Biochemist: The target is a corrinoid adenosyltransferase from Pseudomonadota, possibly one domain of it. This enzyme family transfers an adenosyl group from ATP to the cobalt of a corrinoid such as cobalamin. The binder is a nanobody, and both chains are numbered sequentially as shown.

Target sequence: MGNRLSKLTTRTGDAGETGIAGNRRLSKFHPRIQAIGDVDELNCCVGVLRSHPLPAPLQPVLERIQQELFNLGGELAMPECHLINAEHVDALEAETDRFNASLPPLKDFVLPGGGAAAAAAHMARAVCRRAERSVWAAHAEEALRPALAQYLNRLSDLMFVFCRLLAREAAHDEVLWNKPAAPGSGHPATDGEQGE

Starting nanobody: EVQLVESGGGLVQPGGSLRLSCAASGGTSSIIIIGWFRQAPGKEREFVAAINRVSRTTAYADSVKGRFTISADNSKNTAYLQMNSLKPEDTAVYYCAKIDPFRDSDWGQGTLVTVSS

The predicted pose of the binder on its target:
Amino acid sequence: MGNRLSKLTTRTGDAGETGIAGNRRLSKFHPRIQAIGDVDELNCCVGVLRSHPLPAPLQPVLERIQQELFNLGGELAMPECHLINAEHVDALEAETDRFNASLPPLKDFVLPGGGAAAAAAHMARAVCRRAERSVWAAHAEEALRPALAQYLNRLSDLMFVFCRLLAREAAHDEVLWNKPAAPGSGHPATDGEQGE
Amino acid sequence: EVQLVESGGGLVQPGGSLRLSCAASGGTSSIIIIGWFRQAPGKEREFVAAINRVSRTTAYADSVKGRFTISADNSKNTAYLQMNSLKPEDTAVYYCAKIDPFRDSDWGQGTLVTVSS
């Protein structure tokens, strides 16, 4: 059996099945196929985040994450390829601690937003949480190594830290720009109704 | 399209070594994970080793850990499988493939490795 040459568009999926590595064909509704798709979407969200101007320390971390997400997708497609391991999970924990060390305790609302980069980070965080659920669903059908879900769990924590960091960068710039000359010259209620 | 060509197979005595090459051509910038697989007569194809060319992450089947080493030379678009301490049970046709979670895999045509006294 020779290799089937791939092209961008094929019609082999028109019967509701898709091919994956190892000649196994699965329903498009199979939980493992769903997990692969959600991890792919997550990686796209990280790509969108990276397209924004970011503080310099974030780019190499996000670049590594994109490579690891591709590897995670590869392991989902072929589970005997142990491409995501404890060291990758530990690295996410270490990065989360490192970036979180400069943030104040969480006392205020964190809204999805706070500038384009922060919003992109929120999207990545939310999609990451869905991808984790999809990996658990795939695991329930056919067991997967714990590192896969652990990686996504820790990645969503890191994305939350990035959301905060990026929103504070934008708010800091806006606060400095608009700082009033006299404190409290306006009423809190008046300021609170100035929706923008 | 991606094309993968294996080479370096042959006959070798137990305990010997061989180095397999997987040369990639065509849209090679899209090849991130390259894997080696093998198929012995009458058996299903099995995973041997994989490498992510960018991150340099590697993975090995338990049966080959410590004996086989996968590497890649990105300037030559080539992956290598160094096989040391070969055993008769390593006798198989060895295939390289692009492992892509989102598209069908591209496979080479295979190279035969025979380990026998």

How does this starting design sit?

Structural biologist: All three CDR loops are at work, mostly on a helix running from the target's Gln67 to Ala77. From CDR1, the binder's Ile32 and Ile33 lie against the target's Phe70. In CDR2, Asn52 hydrogen-bonds to Asn71, Val54 meets Gln67, Thr57 meets Leu83 and Ala59 meets Cys81. In CDR3, Pro101 covers Phe70, Gly73 and Gly74, while Phe102 reaches Ile36, Asp40 and Phe70. Two framework residues help: Phe37 against Met78, and Phe47 against Glu80 and Cys81. These poses and the binding effects we discuss are all computed; however plausible, none has been measured.

Biochemist: Start in CDR3 with P101L, which swaps a rigid proline for a larger, flexible leucine. What happens?

Structural biologist: It is predicted to be harmful, so the parent stays as it is. Pro101 covers Phe70, Gly73 and Gly74 on the target. Leu101 keeps the first two and adds Ile36, but loses Gly74. The pose shifts, and the binder's Ile99 now reaches Met78. Perhaps the more flexible leucine holds the loop less well.

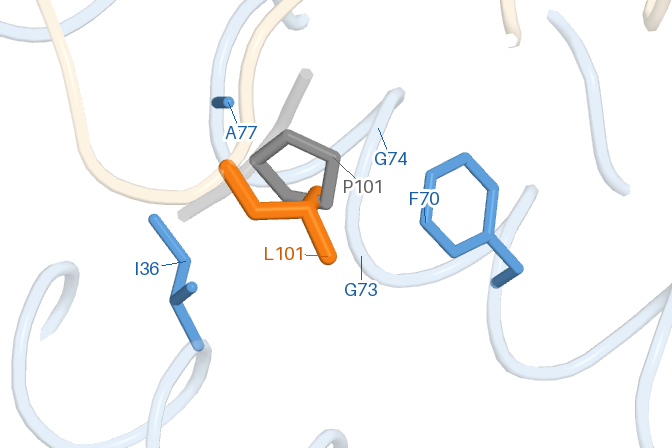
Close-up of P101L, with the old side chain in gray, the new one in orange and target residues including Ile36, Phe70, Gly73 and Gly74 in blue. In every panel, a dashed line is a polar contact in that particular model; the text goes by what most predictions agree on, which may be fewer bonds.

Biochemist: Next is I32V+N52V. The first trims a CDR1 side chain; the second replaces a polar CDR2 residue with a greasy one.

Structural biologist: Predicted affinity is lower, and the parent is kept. Val32 only grazes Phe70, where Ile32 sits firmly. Asn52 gives up its hydrogen bond to the target's Asn71, and Val52 rests on Leu83 instead. Valine's side chain cannot hydrogen-bond, which probably contributes, but the design doesn't separate the two mutations. The pose also moves, with the binder's Asp104 now hydrogen-bonding to Thr12.

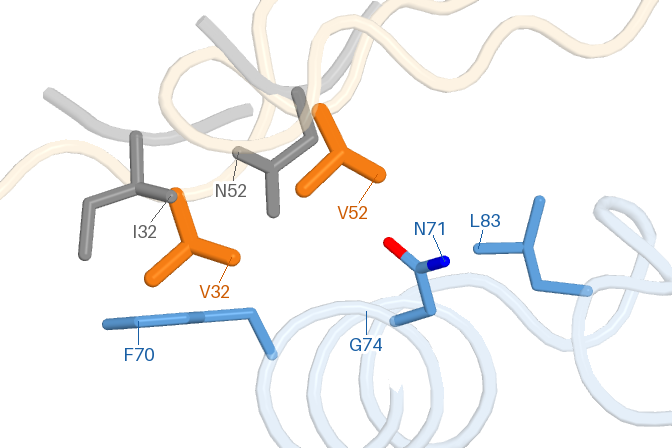
Close-up of I32V and N52V, the old binder laid onto the new pose, with the target's Phe70, Asn71, Gly74 and Leu83.

Biochemist: What about A50M+D104N? That puts a long side chain in CDR2 and removes a negative charge from CDR3.

Structural biologist: This one is predicted to be strongly harmful, so the parent is unchanged. Oddly, Met50 gains contact, resting on the target's Cys81 and Leu83 where Ala50 merely brushes Cys81. Asn104 still skims Gly19 but loses Asp104's light touch on Ile20. Contacts alone don't explain so large a drop; the bulk of methionine may be poorly tolerated at position 50.

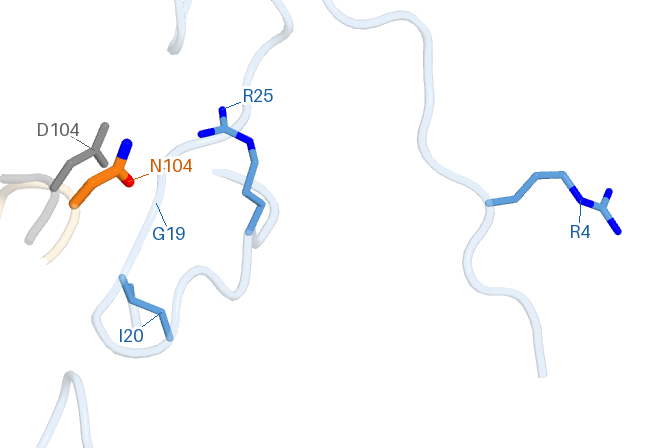
Close-up of D104N, with the target's Arg4, Gly19, Ile20 and Arg25.

Biochemist: Then S105F, a small polar residue near the end of CDR3 becoming a large aromatic one?

Structural biologist: It is predicted to be harmless, with no real change in affinity, and the parent stays. Ser105 just grazes the target's Ala21, while Phe105 lies squarely against it. Alanine is small, so it may offer the big ring little to grip.

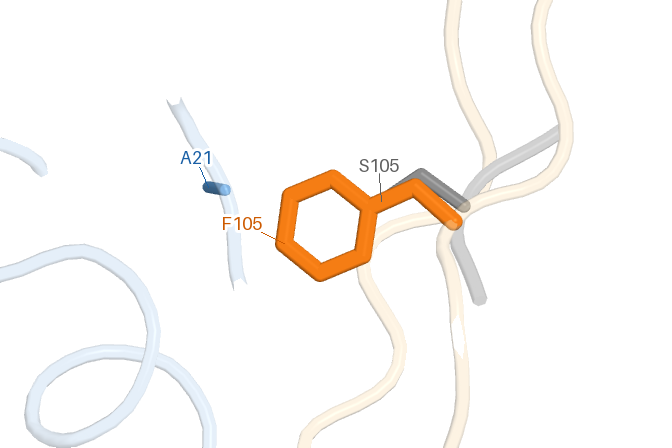
Close-up of S105F beside the target's Ala21.

Biochemist: Back to the tip of CDR3 with D100F+P101I, which makes two neighbors hydrophobic.

Structural biologist: Predicted affinity is lower, and the parent is retained. Phe100 finds only glancing contact with the target's Ile20, Ala21 and Ala77. Ile101 touches Ile36, Phe70 and Gly73 but misses Gly74, just as leucine does there. New contacts appear on Asn23, from the binder's Asp104 and the backbone of Ser105, and Arg103 pairs backbone to backbone with Gly19. They evidently don't compensate. Losing proline's rigidity may matter again, though Phe100 could share the blame.

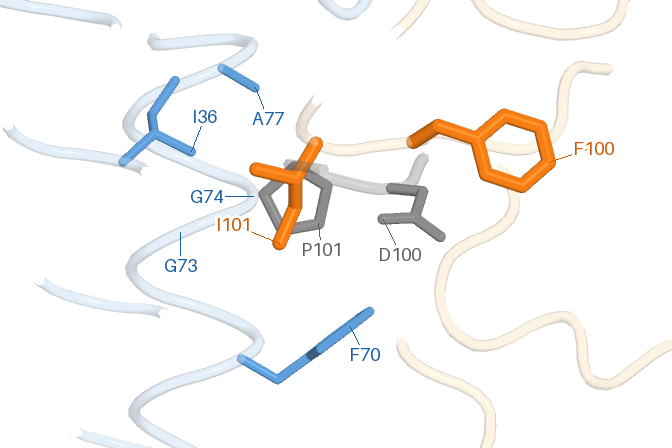
Close-up of D100F and P101I, with the target's Ile36, Phe70, Gly73, Gly74 and Ala77.

Biochemist: F102L keeps CDR3 hydrophobic but removes an aromatic ring. Does that matter?

Structural biologist: Hardly: it is predicted to be neutral, and the parent carries on. Phe102 spans the target's Ile36, Asp40 and Phe70, whereas Leu102 keeps only Asp40. Losing that much contact at no predicted cost suggests the ring contributes little here.

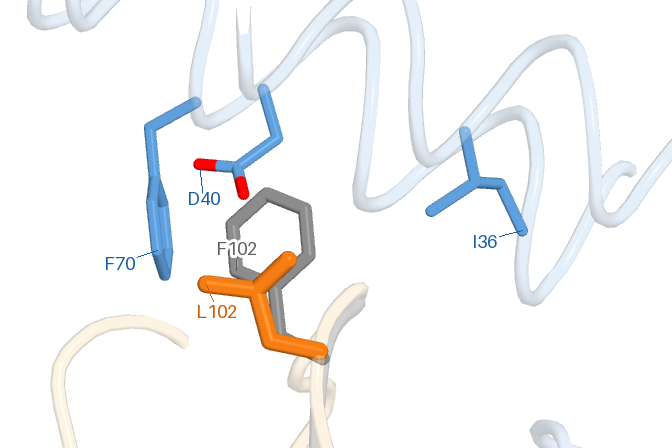
Close-up of F102L, with the target's Ile36, Asp40 and Phe70.

Biochemist: Now I99L+R103L, one subtle change of shape and one loss of positive charge, both in CDR3.

Structural biologist: The pair is predicted to be harmful, and the parent holds. Ile99 lightly touches Gly74, Met78 and Cys81 on the target; Leu99 keeps only a faint contact with Cys81. Leu103 brushes Ile20 and Ala21, where Arg103 has no steady partner. Less contact around position 99 may be part of the reason, but the two mutations can't be told apart.

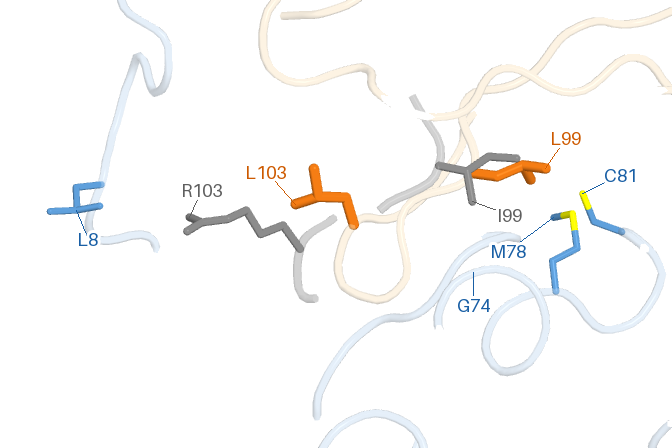
Close-up of I99L and R103L, with the target's Leu8, Gly74, Met78 and Cys81.

Biochemist: And I99W+D106R, with a much larger side chain at 99 and a reversed charge at 106?

Structural biologist: Predicted affinity is about level with the parent's, so nothing is carried forward. Trp99 rests on the target's Met78 and Cys81, and its side chain hydrogen-bonds to the backbone of Gly74. Position 106 has no steady target contact before or after. Why the richer contacts at 99 bring no gain isn't clear from the model.

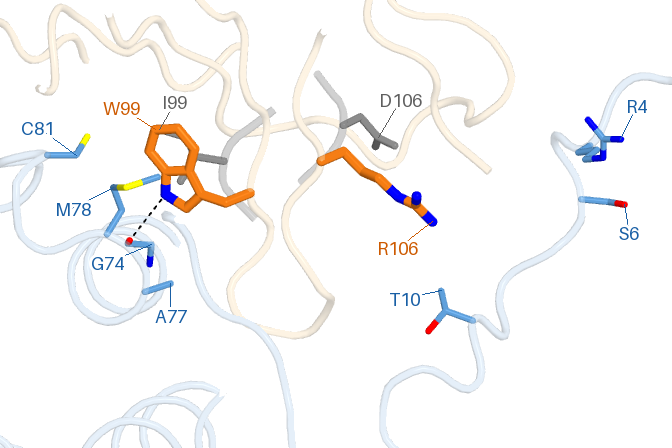
Close-up of I99W and D106R, with target residues including Gly74, Ala77, Met78 and Cys81.

Biochemist: T57Y+D104P puts an aromatic residue with a hydroxyl in CDR2 and a rigid, uncharged one in CDR3. How does it fare?

Structural biologist: It is predicted to be helpful, and becomes the new parent. Thr57 touches only the target's Leu83. Tyr57 covers Leu83 and His88 and hydrogen-bonds to Asn85 and Glu87, which suits a side chain that is both aromatic and polar. Pro104 still just skims Gly19. The pose shifts: the binder's Ile33 reaches Asn71, Ser55 meets Gln67 and Ile99 settles on Gly74, while Ala59 leaves Cys81. Tyr57 shows the clearer gain in contacts, but the mutations aren't tested apart.

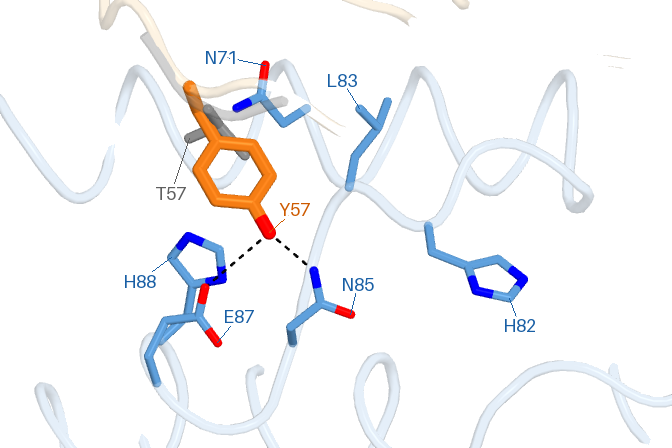
Close-up of T57Y, with the target's Asn71, His82, Leu83, Asn85, Glu87 and His88.

Biochemist: On that parent comes F102R+S105L, a positive charge replacing a ring and a greasy residue replacing a polar one.

Structural biologist: Predicted affinity is higher, so both mutations join the parent. Arg102 gives up Ile36 and Phe70 but stays against the target's Asp40, whose opposite charge plausibly suits it, although no salt bridge forms in this pose. Leu105 rests on Gly22 and Met78, where Ser105 only grazes Gly22. The pose moves too, and credit can't be divided between the two.

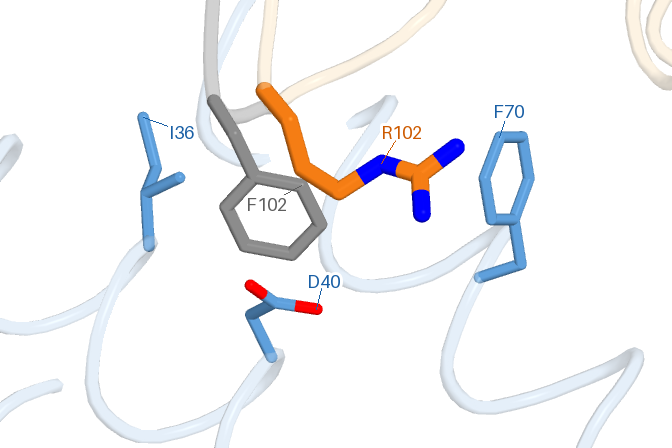
Close-up of F102R, with the target's Ile36, Asp40 and Phe70.

Biochemist: D100N changes little but charge. What does the model say?

Structural biologist: It is predicted to be harmful, and the parent stays put. Asp100 only brushes the target's Phe70, and Asn100 has no steady contact at all. Meanwhile the pose shifts and Arg102 gains a salt bridge with Asp40, which ought to help. The contacts therefore don't explain the loss.

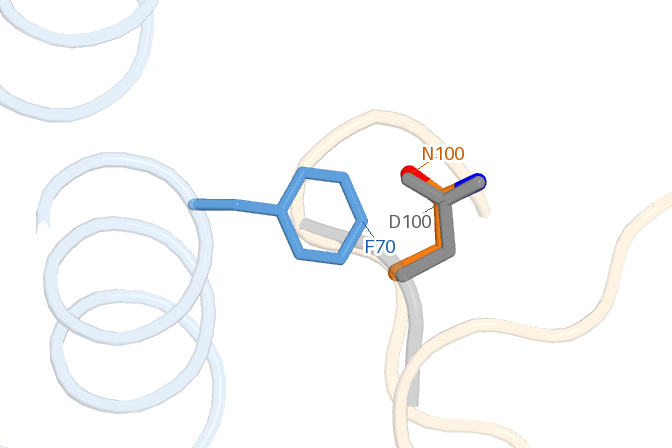
Close-up of D100N beside the target's Phe70.

Biochemist: I33L, in CDR1, only moves a branch along the side chain. Is that enough to register?

Structural biologist: Yes, it is predicted to be helpful, and the parent now includes it. Ile33 lies on the target's Phe70 and Asn71; Leu33 keeps both and adds Leu83. After a shift in pose, Arg102 also forms a salt bridge with Asp40. As the only mutation here, I33L accounts for the gain, perhaps because leucine's shape reaches the hydrophobic Leu83.

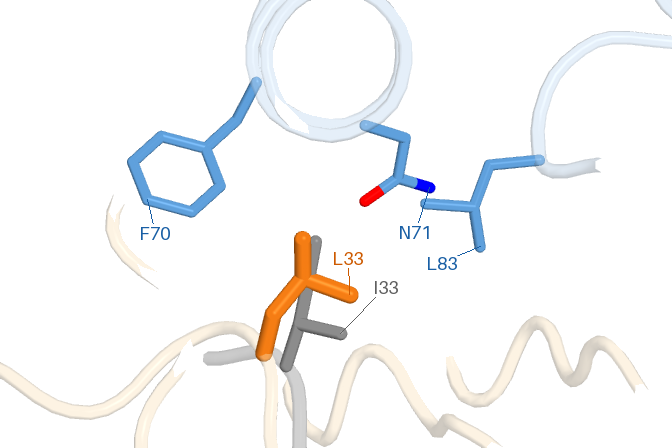
Close-up of I33L, with the target's Phe70, Asn71 and Leu83.

Biochemist: Then A59L+R102Y, which enlarges a CDR2 side chain and swaps the arginine for a neutral aromatic.

Structural biologist: Predicted affinity is far lower, and the parent is kept. In the parent, Ala59 rests on the target's Leu83 and Arg102 is salt-bridged to Asp40. With both changed, the model no longer settles on a reliable placement, so new contacts can't be read. Tyrosine cannot replace arginine's positive charge, a likely part of the problem, but Leu59 may be equally to blame.

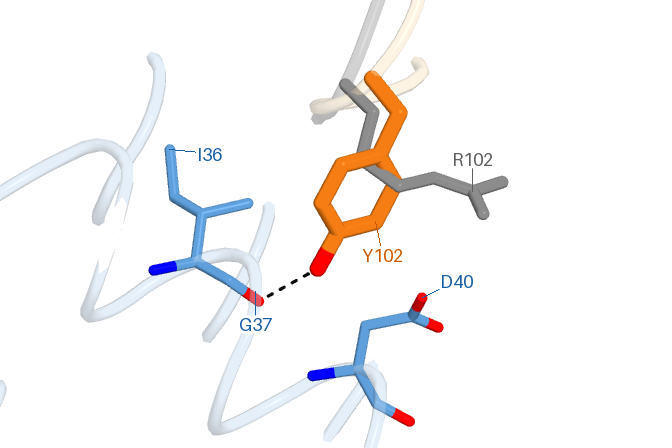
Close-up of R102Y, with the target's Ile36, Gly37 and Asp40.

Biochemist: N52S+P104L shortens a polar CDR2 residue and replaces the CDR3 proline with leucine.

Structural biologist: It is predicted to be severely harmful, so the parent stands. Asn52 hydrogen-bonds to the target's Gln67 and Asn71; Ser52 has no steady contact, plausibly because it is too short. Leu104 keeps Gly19 and adds Thr18. As the pose shifts, Ala59 loses Leu83 and Arg102 loses its salt bridge. The missing Asn52 contacts look important, but the design doesn't isolate them.

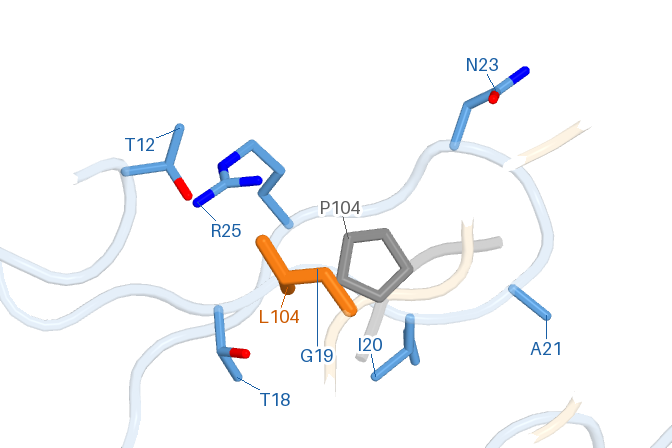
Close-up of P104L, with target residues including Thr12, Thr18, Gly19, Ile20 and Ala21.

Biochemist: What of L33Y+A50V, a bulky polar aromatic in CDR1 beside a slightly larger CDR2 residue?

Structural biologist: This is also predicted to be highly damaging, and the parent is unchanged. Leu33 touches the target's Phe70, Asn71 and Leu83, while Ala50 has no steady contact. With both replaced, the nanobody's position becomes uncertain, so the new contacts can't be trusted. Added bulk may disturb the fit, at either position or both.

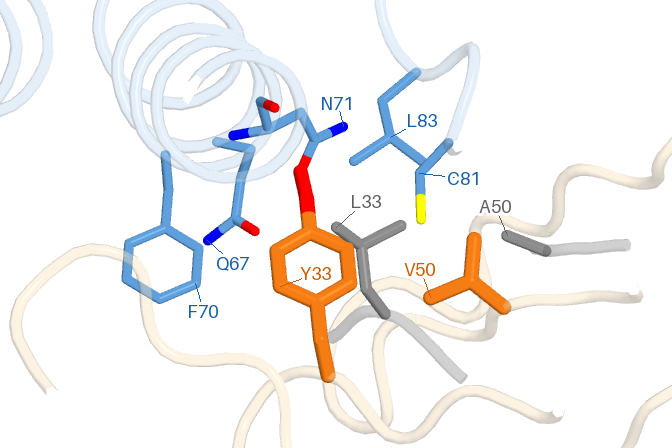
Close-up of L33Y and A50V, with the target's Gln67, Phe70, Asn71, Cys81 and Leu83.

Biochemist: Which design comes out best overall?

Structural biologist: The parent that includes I33L, combining T57Y+D104P, F102R+S105L and I33L. Its predicted affinity is far higher than the starting design's, and its modelled interface is confident.

Final nanobody: EVQLVESGGGLVQPGGSLRLSCAASGGTSSIILIGWFRQAPGKEREFVAAINRVSRYTAYADSVKGRFTISADNSKNTAYLQMNSLKPEDTAVYYCAKIDPRRPLDWGQGTLVTVSS

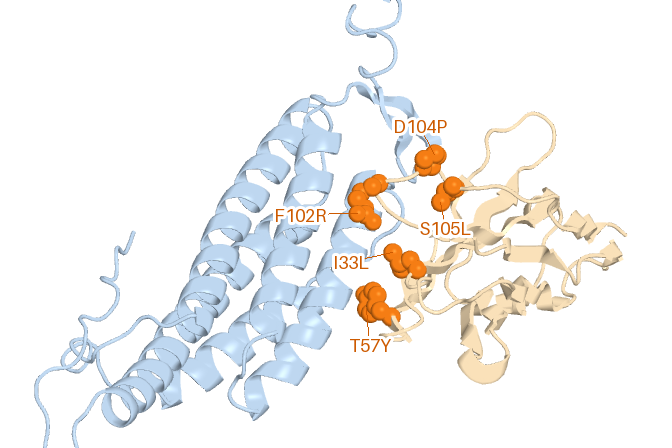
The whole final complex, with the target in pale blue, the binder in pale orange and the side chains that differ from the start as orange spheres.

Biochemist: So what does this target want from a binder?

Structural biologist: The predictions favor a snug hydrophobic core with polar contacts around it. Around the target's Phe70, keep Ile32 and Leu33 in CDR1 and Pro101 in CDR3; both greasy replacements tried for that proline fare worse, one of them alongside another mutation. In CDR2, keep Asn52 for Gln67 and Asn71, and favor Tyr57, which pairs ring contact with hydrogen bonds near Leu83 and His88.

In CDR3, a positive charge at 102 suits the target's Asp40, while Leu105 sits well by Ala21. Both arrive together, so their shares are unknown. Pro104 belongs to the best design, but its own effect is never isolated. Asp100 is better left alone, even though its contacts don't show why.

As for what to avoid, be wary of extra bulk at positions 50 and 59, where every larger residue tried comes with a sharp predicted loss, though always beside a second mutation. And don't judge by contact alone: Met50 and Trp99 both gain it without any predicted benefit.